Client: The target is a chromosome partitioning protein: MTKTIVFVNAKGGTGKTTSTICIATALAGMREVAVWDADPQGSATDWAEQAADAGQPLPFNVEIPNEVRMKHGPRHTTADYVLIDTPPGHPKVIDEAIAAADFVILPSSPAVIDLDRMLATAASIPAGVPHAALITRANKQTVAYKTAVTFLRDNSVIPVFSNAIGDRQAIQNSFGSRPDIFYDYSAVTDELLEVME

The starting design is a 91-residue minibinder: MSRSEREVLALARAVQRAYGTDDEEEAYALLRLYRRFVRRLEREGYSRREARAIAIVIVKALVIKASREGERWDLKEIAEALEAYLEFLRR

A model of the two together, with the target as the first chain:
Amino acid sequence: MTKTIVFVNAKGGTGKTTSTICIATALAGMREVAVWDADPQGSATDWAEQAADAGQPLPFNVEIPNEVRMKHGPRHTTADYVLIDTPPGHPKVIDEAIAAADFVILPSSPAVIDLDRMLATAASIPAGVPHAALITRANKQTVAYKTAVTFLRDNSVIPVFSNAIGDRQAIQNSFGSRPDIFYDYSAVTDELLEVME
Amino acid sequence: MSRSEREVLALARAVQRAYGTDDEEEAYALLRLYRRFVRRLEREGYSRREARAIAIVIVKALVIKASREGERWDLKEIAEALEAYLEFLRR
Repeated sequence: MTKTIVFVNAKGGTGKTTSTICIATALAGMREVAVWDADPQGSATDWAEQAADAGQPLPFNVEIPNEVRMKHGPRHTTADYVLIDTPPGHPKVIDEAIAAADFVILPSSPAVIDLDRMLATAASIPAGVPHAALITRANKQTVAYKTAVTFLRDNSVIPVFSNAIGDRQAIQNSFGSRPDIFYDYSAVTDELLEVME
Repeated sequence: MSRSEREVLALARAVQRAYGTDDEEEAYALLRLYRRFVRRLEREGYSRREARAIAIVIVKALVIKASREGERWDLKEIAEALEAYLEFLRR
């Protein structure tokens, strides 16, 4: 039975597409995975094409879903997981994806403006839909990271992944290549599997 | 009154509407606590702009938490939680 993981942000630059691809890569080592690129910018599709051109294709298919598939979610697929990269600023597409989701991942940097926008998105998720914030581009030495992330976690405002994605040059440089399995994303993937399986 | 301060009052009044209350003193008590939080963050080295932004995110987070099933906090409880967090940050 295929499970759907949906990645949602309110604006670009939160590491949403990078998180989609890197988590899909870590999952593909253990499960059958597909990625749906629902973002009109097509960043996930572009990434897959560049990786294939470089002779190291991604270990999963990246597909562009039509409106019917988005509305109904994945059906008649052999994948264990479908990861959906949603378009920021398209509330109808986002709402349809969330309605079909088995889990929603909300990437956000620790910057206050990004956290504010992530919280607004989280407030719109129906109560029965499992979800968690994923802190990306974390610099664990900054007071902003410690203050904001600690507050969200300690007060259970929304669920937050225990593992964060560091602000690492290697992660930022992975676009267009088959990514290494980064420890940060492997740890997040392990957390995700514990909740979903 | 700054833009962020007006937003804090708007959030306070939204909570009061959800609980059927209209105590203006309670709304201003939250505003005063927000101002204390901003001043505390400035002492920690944040610019005023940064401090206001952090403080408003935390107030919004408490309002979200107060509205979720199983919490149902009124405005006084939100203020107490923020004050407890200010005390935690001293350590």

What is the site like?

Consultant: It is largely helical, with hydrophobic residues such as V112, L115, L119, F151 and L152, the acidic D116 and D154, and loops carrying T142 and V157. Residues numbered above 100 here are the target's, and the rest are the binder's. All structures and binding effects we discuss are computed, not measured.

Client: What happens with V57I, I58P, L62G and I64T, all in helix 3?

Consultant: This mutant ranks worse than the start, which we keep. Neither has a reliable placement on the target, so contacts cannot explain the difference. Proline and glycine may destabilize the helix.

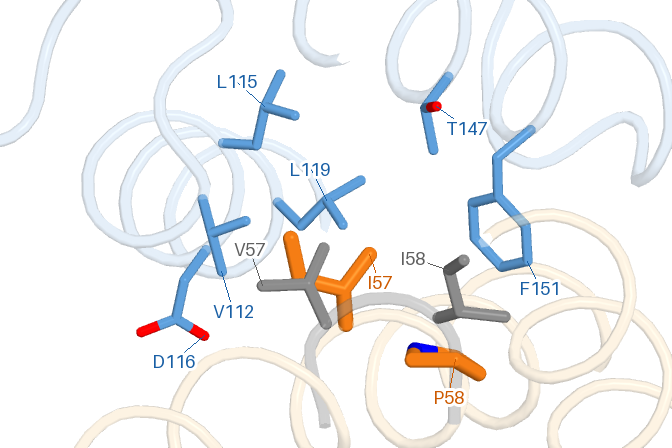
V57I and I58P with target L115, D116 and F151, showing old side chains in gray, new ones in orange and target residues in blue. In every panel, a dashed line is a polar contact in that particular model; a bond that most other predictions lack is treated as absent in the text.

Client: And A18R in helix 1, Y46I in a loop, I54V in helix 3 and F88Y in helix 4?

Consultant: Predicted binding is far stronger, making this the best design so far. A credible pose emerges, with I46 against target V143 and A144, and V54 against V112 and A144. R18 and Y88 make no consistent contact. The smaller aliphatic side chains may fit this nonpolar patch better, but no mutation is isolated. All four carry forward.

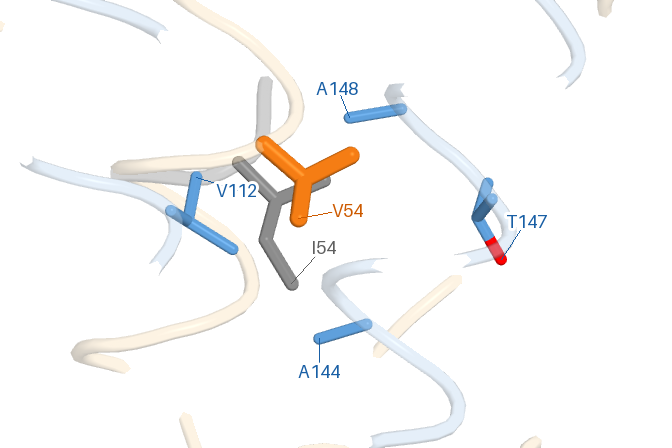
I54V with target V112, A144, T147 and A148.

Client: What about E50D, A53G, V57I and R68Q in helix 3?

Consultant: That scores far below the best design so far. Shortening residues 50 and 53 nearly removes their respective contacts with A144 and V112, and V54 loses V112. R68 hydrogen-bonds to the backbone of S156 and V157, while Q68 keeps only the V157 bond. I57 adds V112, L115 and L119 to valine's contact with D116, apparently without offsetting the losses.

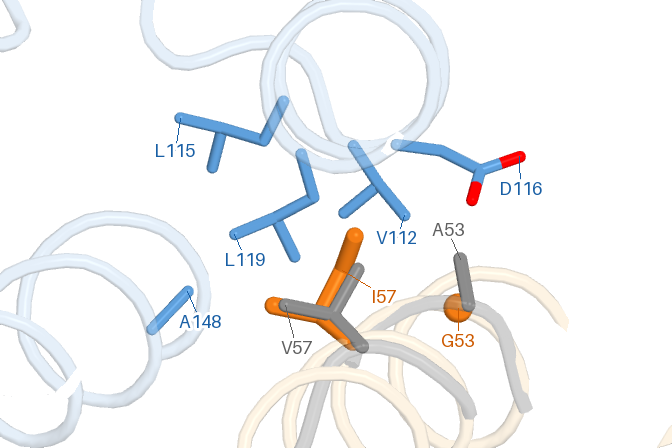
V57I and A53G with target V112, L115, D116 and L119.

Client: How do I46V, A61M, K65S and R68T fare?

Consultant: Predicted affinity is much lower, and the pose becomes uncertain. In the best design so far, A61 rests on F151 and V157, while K65 and R68 hydrogen-bond to the target backbone from N155 to V157. Serine and threonine may be too short to reach it, and methionine may crowd the interface.

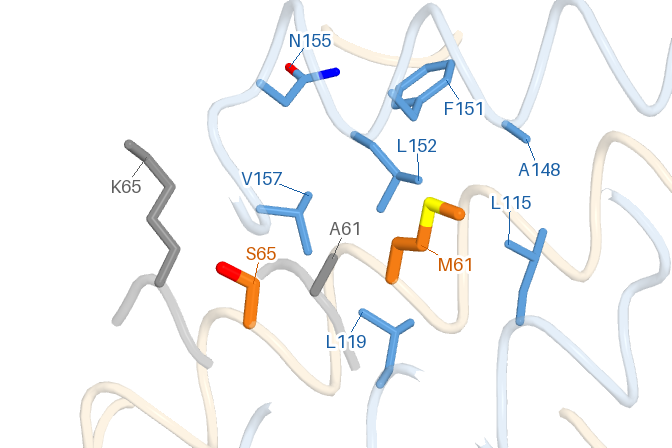
A61M and K65S with target F151, N155 and V157.

Client: Suppose helix 3 takes A53H, V57R, A61T and I64S.

Consultant: The mutant ranks far worse, with no dependable pose. The original residues all pack against the target: A53 on V112, V57 on D116, A61 on F151 and V157, and I64 on L119 and A123. Making that face polar probably suits the mostly hydrophobic surface poorly.

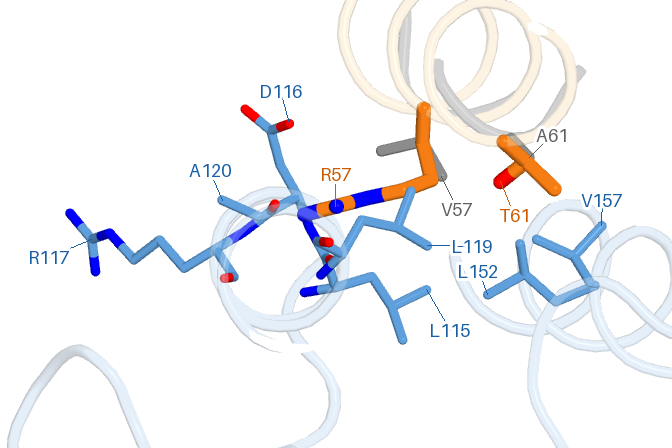
V57R and A61T overlaid on the earlier pose, with target D116, L119 and V157.

Client: What do I56G, V57I and L62Y in helix 3 do, with Y85F in helix 4?

Consultant: Together they score above the best design so far, and all four carry forward. The pose shifts. I57 meets L115 and Y145, whereas valine meets D116. Residues 62 and 85 both extend beyond F151, with Y62 adding L152 and V157, and F85 adding T147 and A148. Position 56 has no stable contact either way.

Elsewhere, E50 gains a hydrogen bond to T142 and A53 reaches Y145, while I46, V54 and I58 each give up some packing. Broader hydrophobic coverage is a plausible reason for the gain, though the credit belongs to the set.

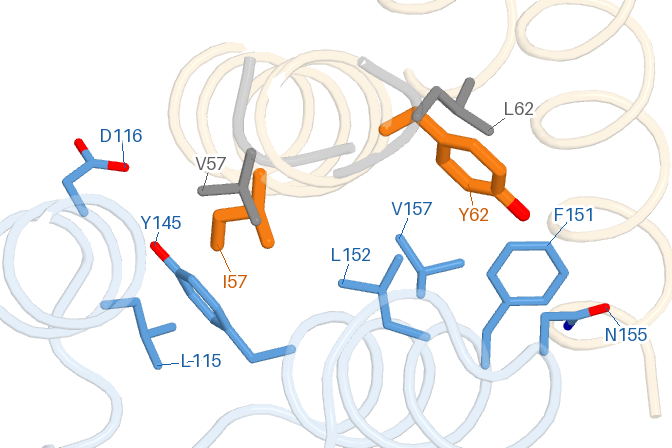
V57I and L62Y with target L115, Y145, F151, L152 and V157.

Client: From there, what about A53E, K65T, F85M and L89N?

Consultant: Predicted binding is much weaker. M85 keeps F151 but loses T147 and A148. E53 only grazes V112, where alanine sits against V112 and Y145. T65 and N89 likewise loosen the packing on V157 and T147, respectively. Thinner contact along both helices probably contributes.

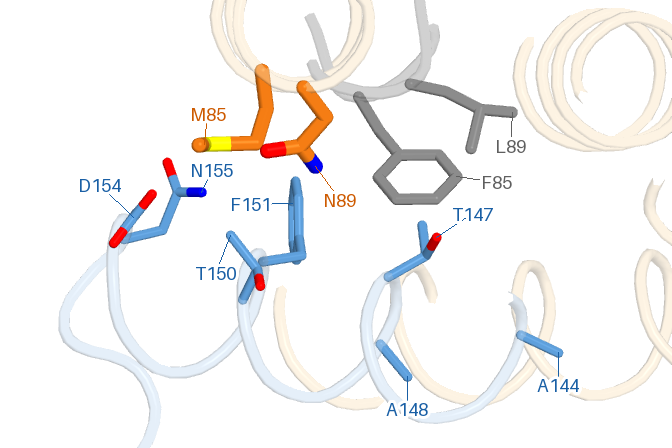
F85M and L89N with target T147, A148, T150 and F151.

Client: And I58T with F85L, Y88S and L89R?

Consultant: This one scores far below the best design so far and cannot be placed reliably. In the current pose, Y88 lies across T147, T150, F151 and D154 and hydrogen-bonds to D154, while F85 and L89 also cover T147. Replacing both rings and putting a charge at 89 likely undermines helix 4's fit.

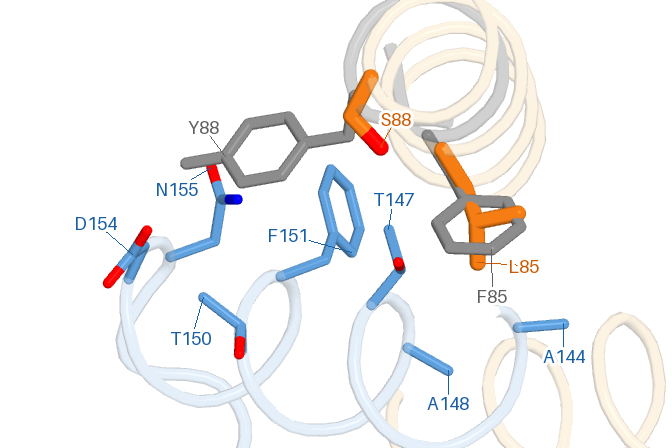
Y88S and F85L overlaid on the earlier pose, with target T147, F151 and D154.

Client: How about Y62F, K65F, R68M and A84F?

Consultant: Predicted affinity is far lower, and no clear pose remains. Methionine cannot reproduce R68's hydrogen bonds, which now go to the backbone of A122 and I125. Phenylalanine may also be too bulky where A84 meets F151, or where K65 lies along S156 and V157.

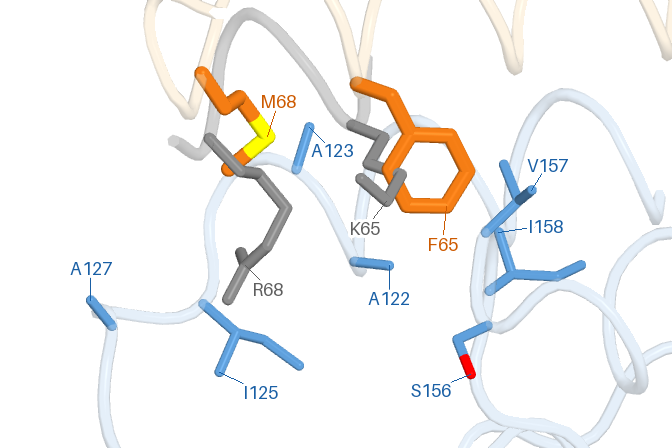
R68M and K65F overlaid on the earlier pose, with target A122, I125, S156 and V157.

Client: What comes of V38A in helix 2, plus K65R, R68H and L89I?

Consultant: It ranks about the same, so the best design so far stays. R65 retains V157 and adds backbone hydrogen bonds to N155 and S156. H68 keeps the bond to A122 but not I125, and Y62 loses L152. I89 covers T147 as leucine does, and position 38 has no lasting contact. Gains and losses may cancel.

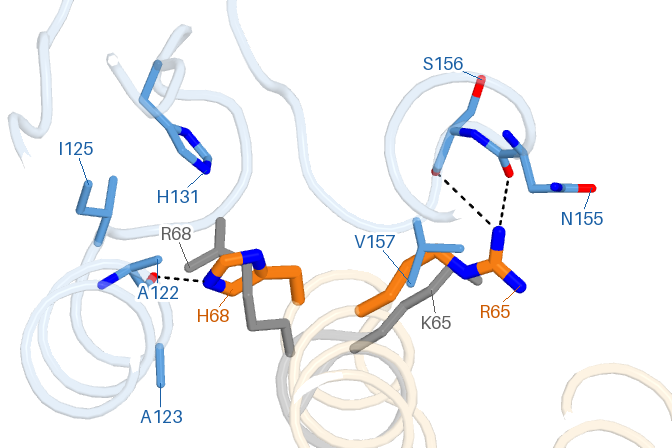
R68H and K65R with target A122, I125, N155 and S156.

Client: What if we make K60I, Y62L, K65Q and F85Q?

Consultant: The mutant ranks much worse, and its placement is unresolved. Isoleucine cannot form K60's salt bridge with D116. The rings of Y62 and F85 also disappear from around F151, so both charge pairing and hydrophobic packing probably suffer.

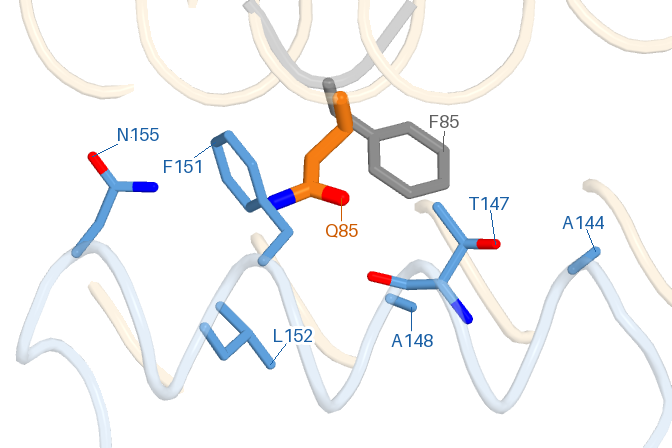
F85Q overlaid on the earlier pose, with target T147, A148 and F151.

Client: And I46Y, K65E, F85Y and L89A?

Consultant: Predicted binding is weaker. Y85 touches the same residues as phenylalanine, and Y46 makes fuller contact with A144. However, A89 hardly reaches T147, and E65 keeps V157 without S156. E50 also loses T142, and A53 loses V112. Those losses may outweigh the gains, which include V54 on A148 and I57 on L152.

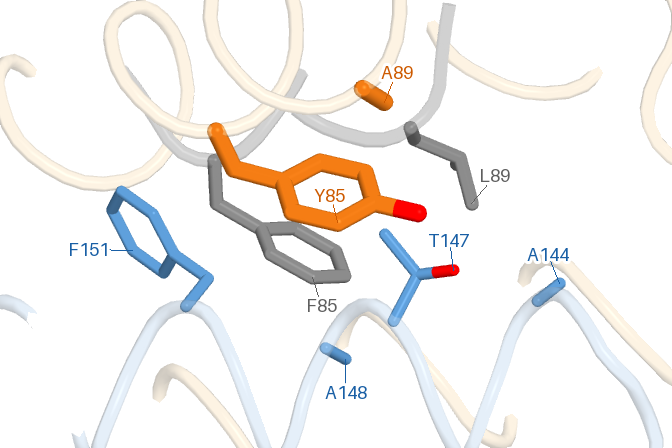
F85Y and L89A with target A144, T147, A148 and F151.

Client: Where do I46V, E50F, I64K and F85L land?

Consultant: They score far below the best design so far, without a trustworthy pose. Phenylalanine cannot supply E50's hydrogen bond to T142, and lysine puts a charge where I64 meets the nonpolar L119 and A123. Either could be costly, as could losing the ring at 85.

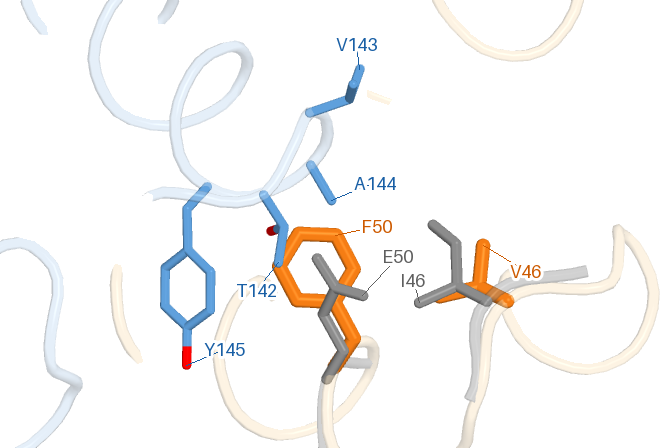
E50F and I46V overlaid on the earlier pose, with target T142, V143, A144 and Y145.

Client: What about E50M, K60E, I64F and Y88F?

Consultant: Predicted affinity is much lower, and the binder's position is in doubt. The mutations remove the groups through which E50 bonds to T142 and Y88 to D154. K60E also replaces D116's salt-bridge partner with a like charge, and F64 may crowd L119 and A123. Their separate effects are unknown.

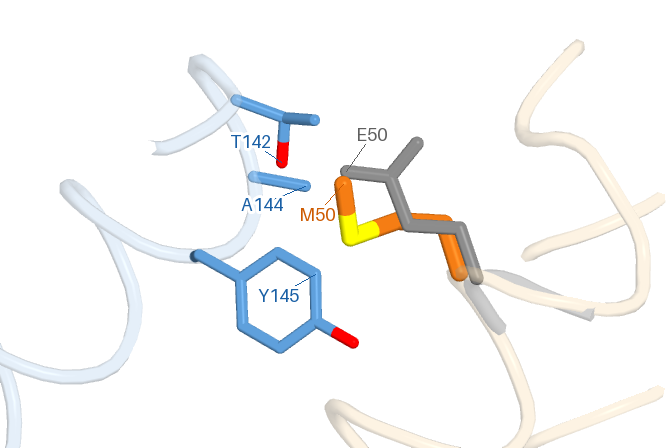
E50M overlaid on the earlier pose, with target T142, A144 and Y145.

Client: And V54M, I57V, A61W and F85V?

Consultant: That mutant ranks far worse. Residues 54 and 57 find other partners but leave Y145, as does A53. W61 contacts L119 and V157 in place of alanine's L152, while Y62 loses L152 and V157. V85 retains only F151. Redistributing bulk this way appears to spoil the fit.

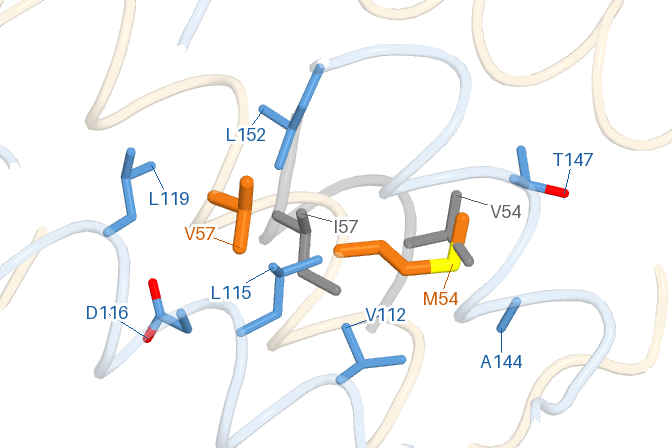
I57V and V54M with target V112, L115, D116, A144 and L152.

Client: Which design is best overall?

Consultant: The one carrying A18R, Y46I, I54V, I56G, V57I, L62Y, Y85F and F88Y. It ranks far better than the start and has a confidently predicted interface. Its sequence is: MSRSEREVLALARAVQRRYGTDDEEEAYALLRLYRRFVRRLEREGISRREARAVAGIIVKAYVIKASREGERWDLKEIAEALEAFLEYLRR

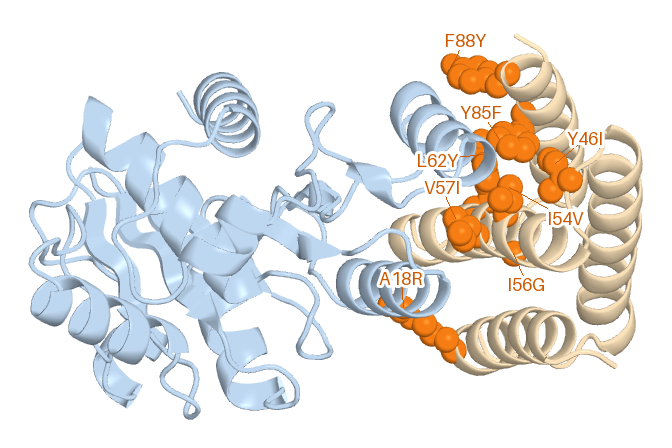
The final complex, with the target pale blue, the binder pale orange and side chains that differ from the start as orange spheres.

Client: So what does this target want from a binder?

Consultant: The predictions favor a hydrophobic face built from binder helices 3 and 4, although grouped mutations make each position's preference an inference. On helix 3, small A53 and A61 accompany branched V54, I57 and I64, together covering target V112, L115, L119, Y145 and L152. Aromatic Y62, F85 and Y88 gather around target F151 with small A81 and A84, and leucine or isoleucine at 89 covers T147.

They also favor polar partners around that core: E50 for T142, K60 for D116, the Y88 hydroxyl for D154, and a hydrogen-bond donor at 68 for the backbone near A122. Lysine or arginine at 65 suits the loop at S156 and V157. Binder E7 remains close to the like-charged D116, an untested possible liability.

Avoid combinations that put polar residues into the hydrophobic face, enlarge its alanines, trim its rings or strip those polar partners, since these go with weaker predicted binding.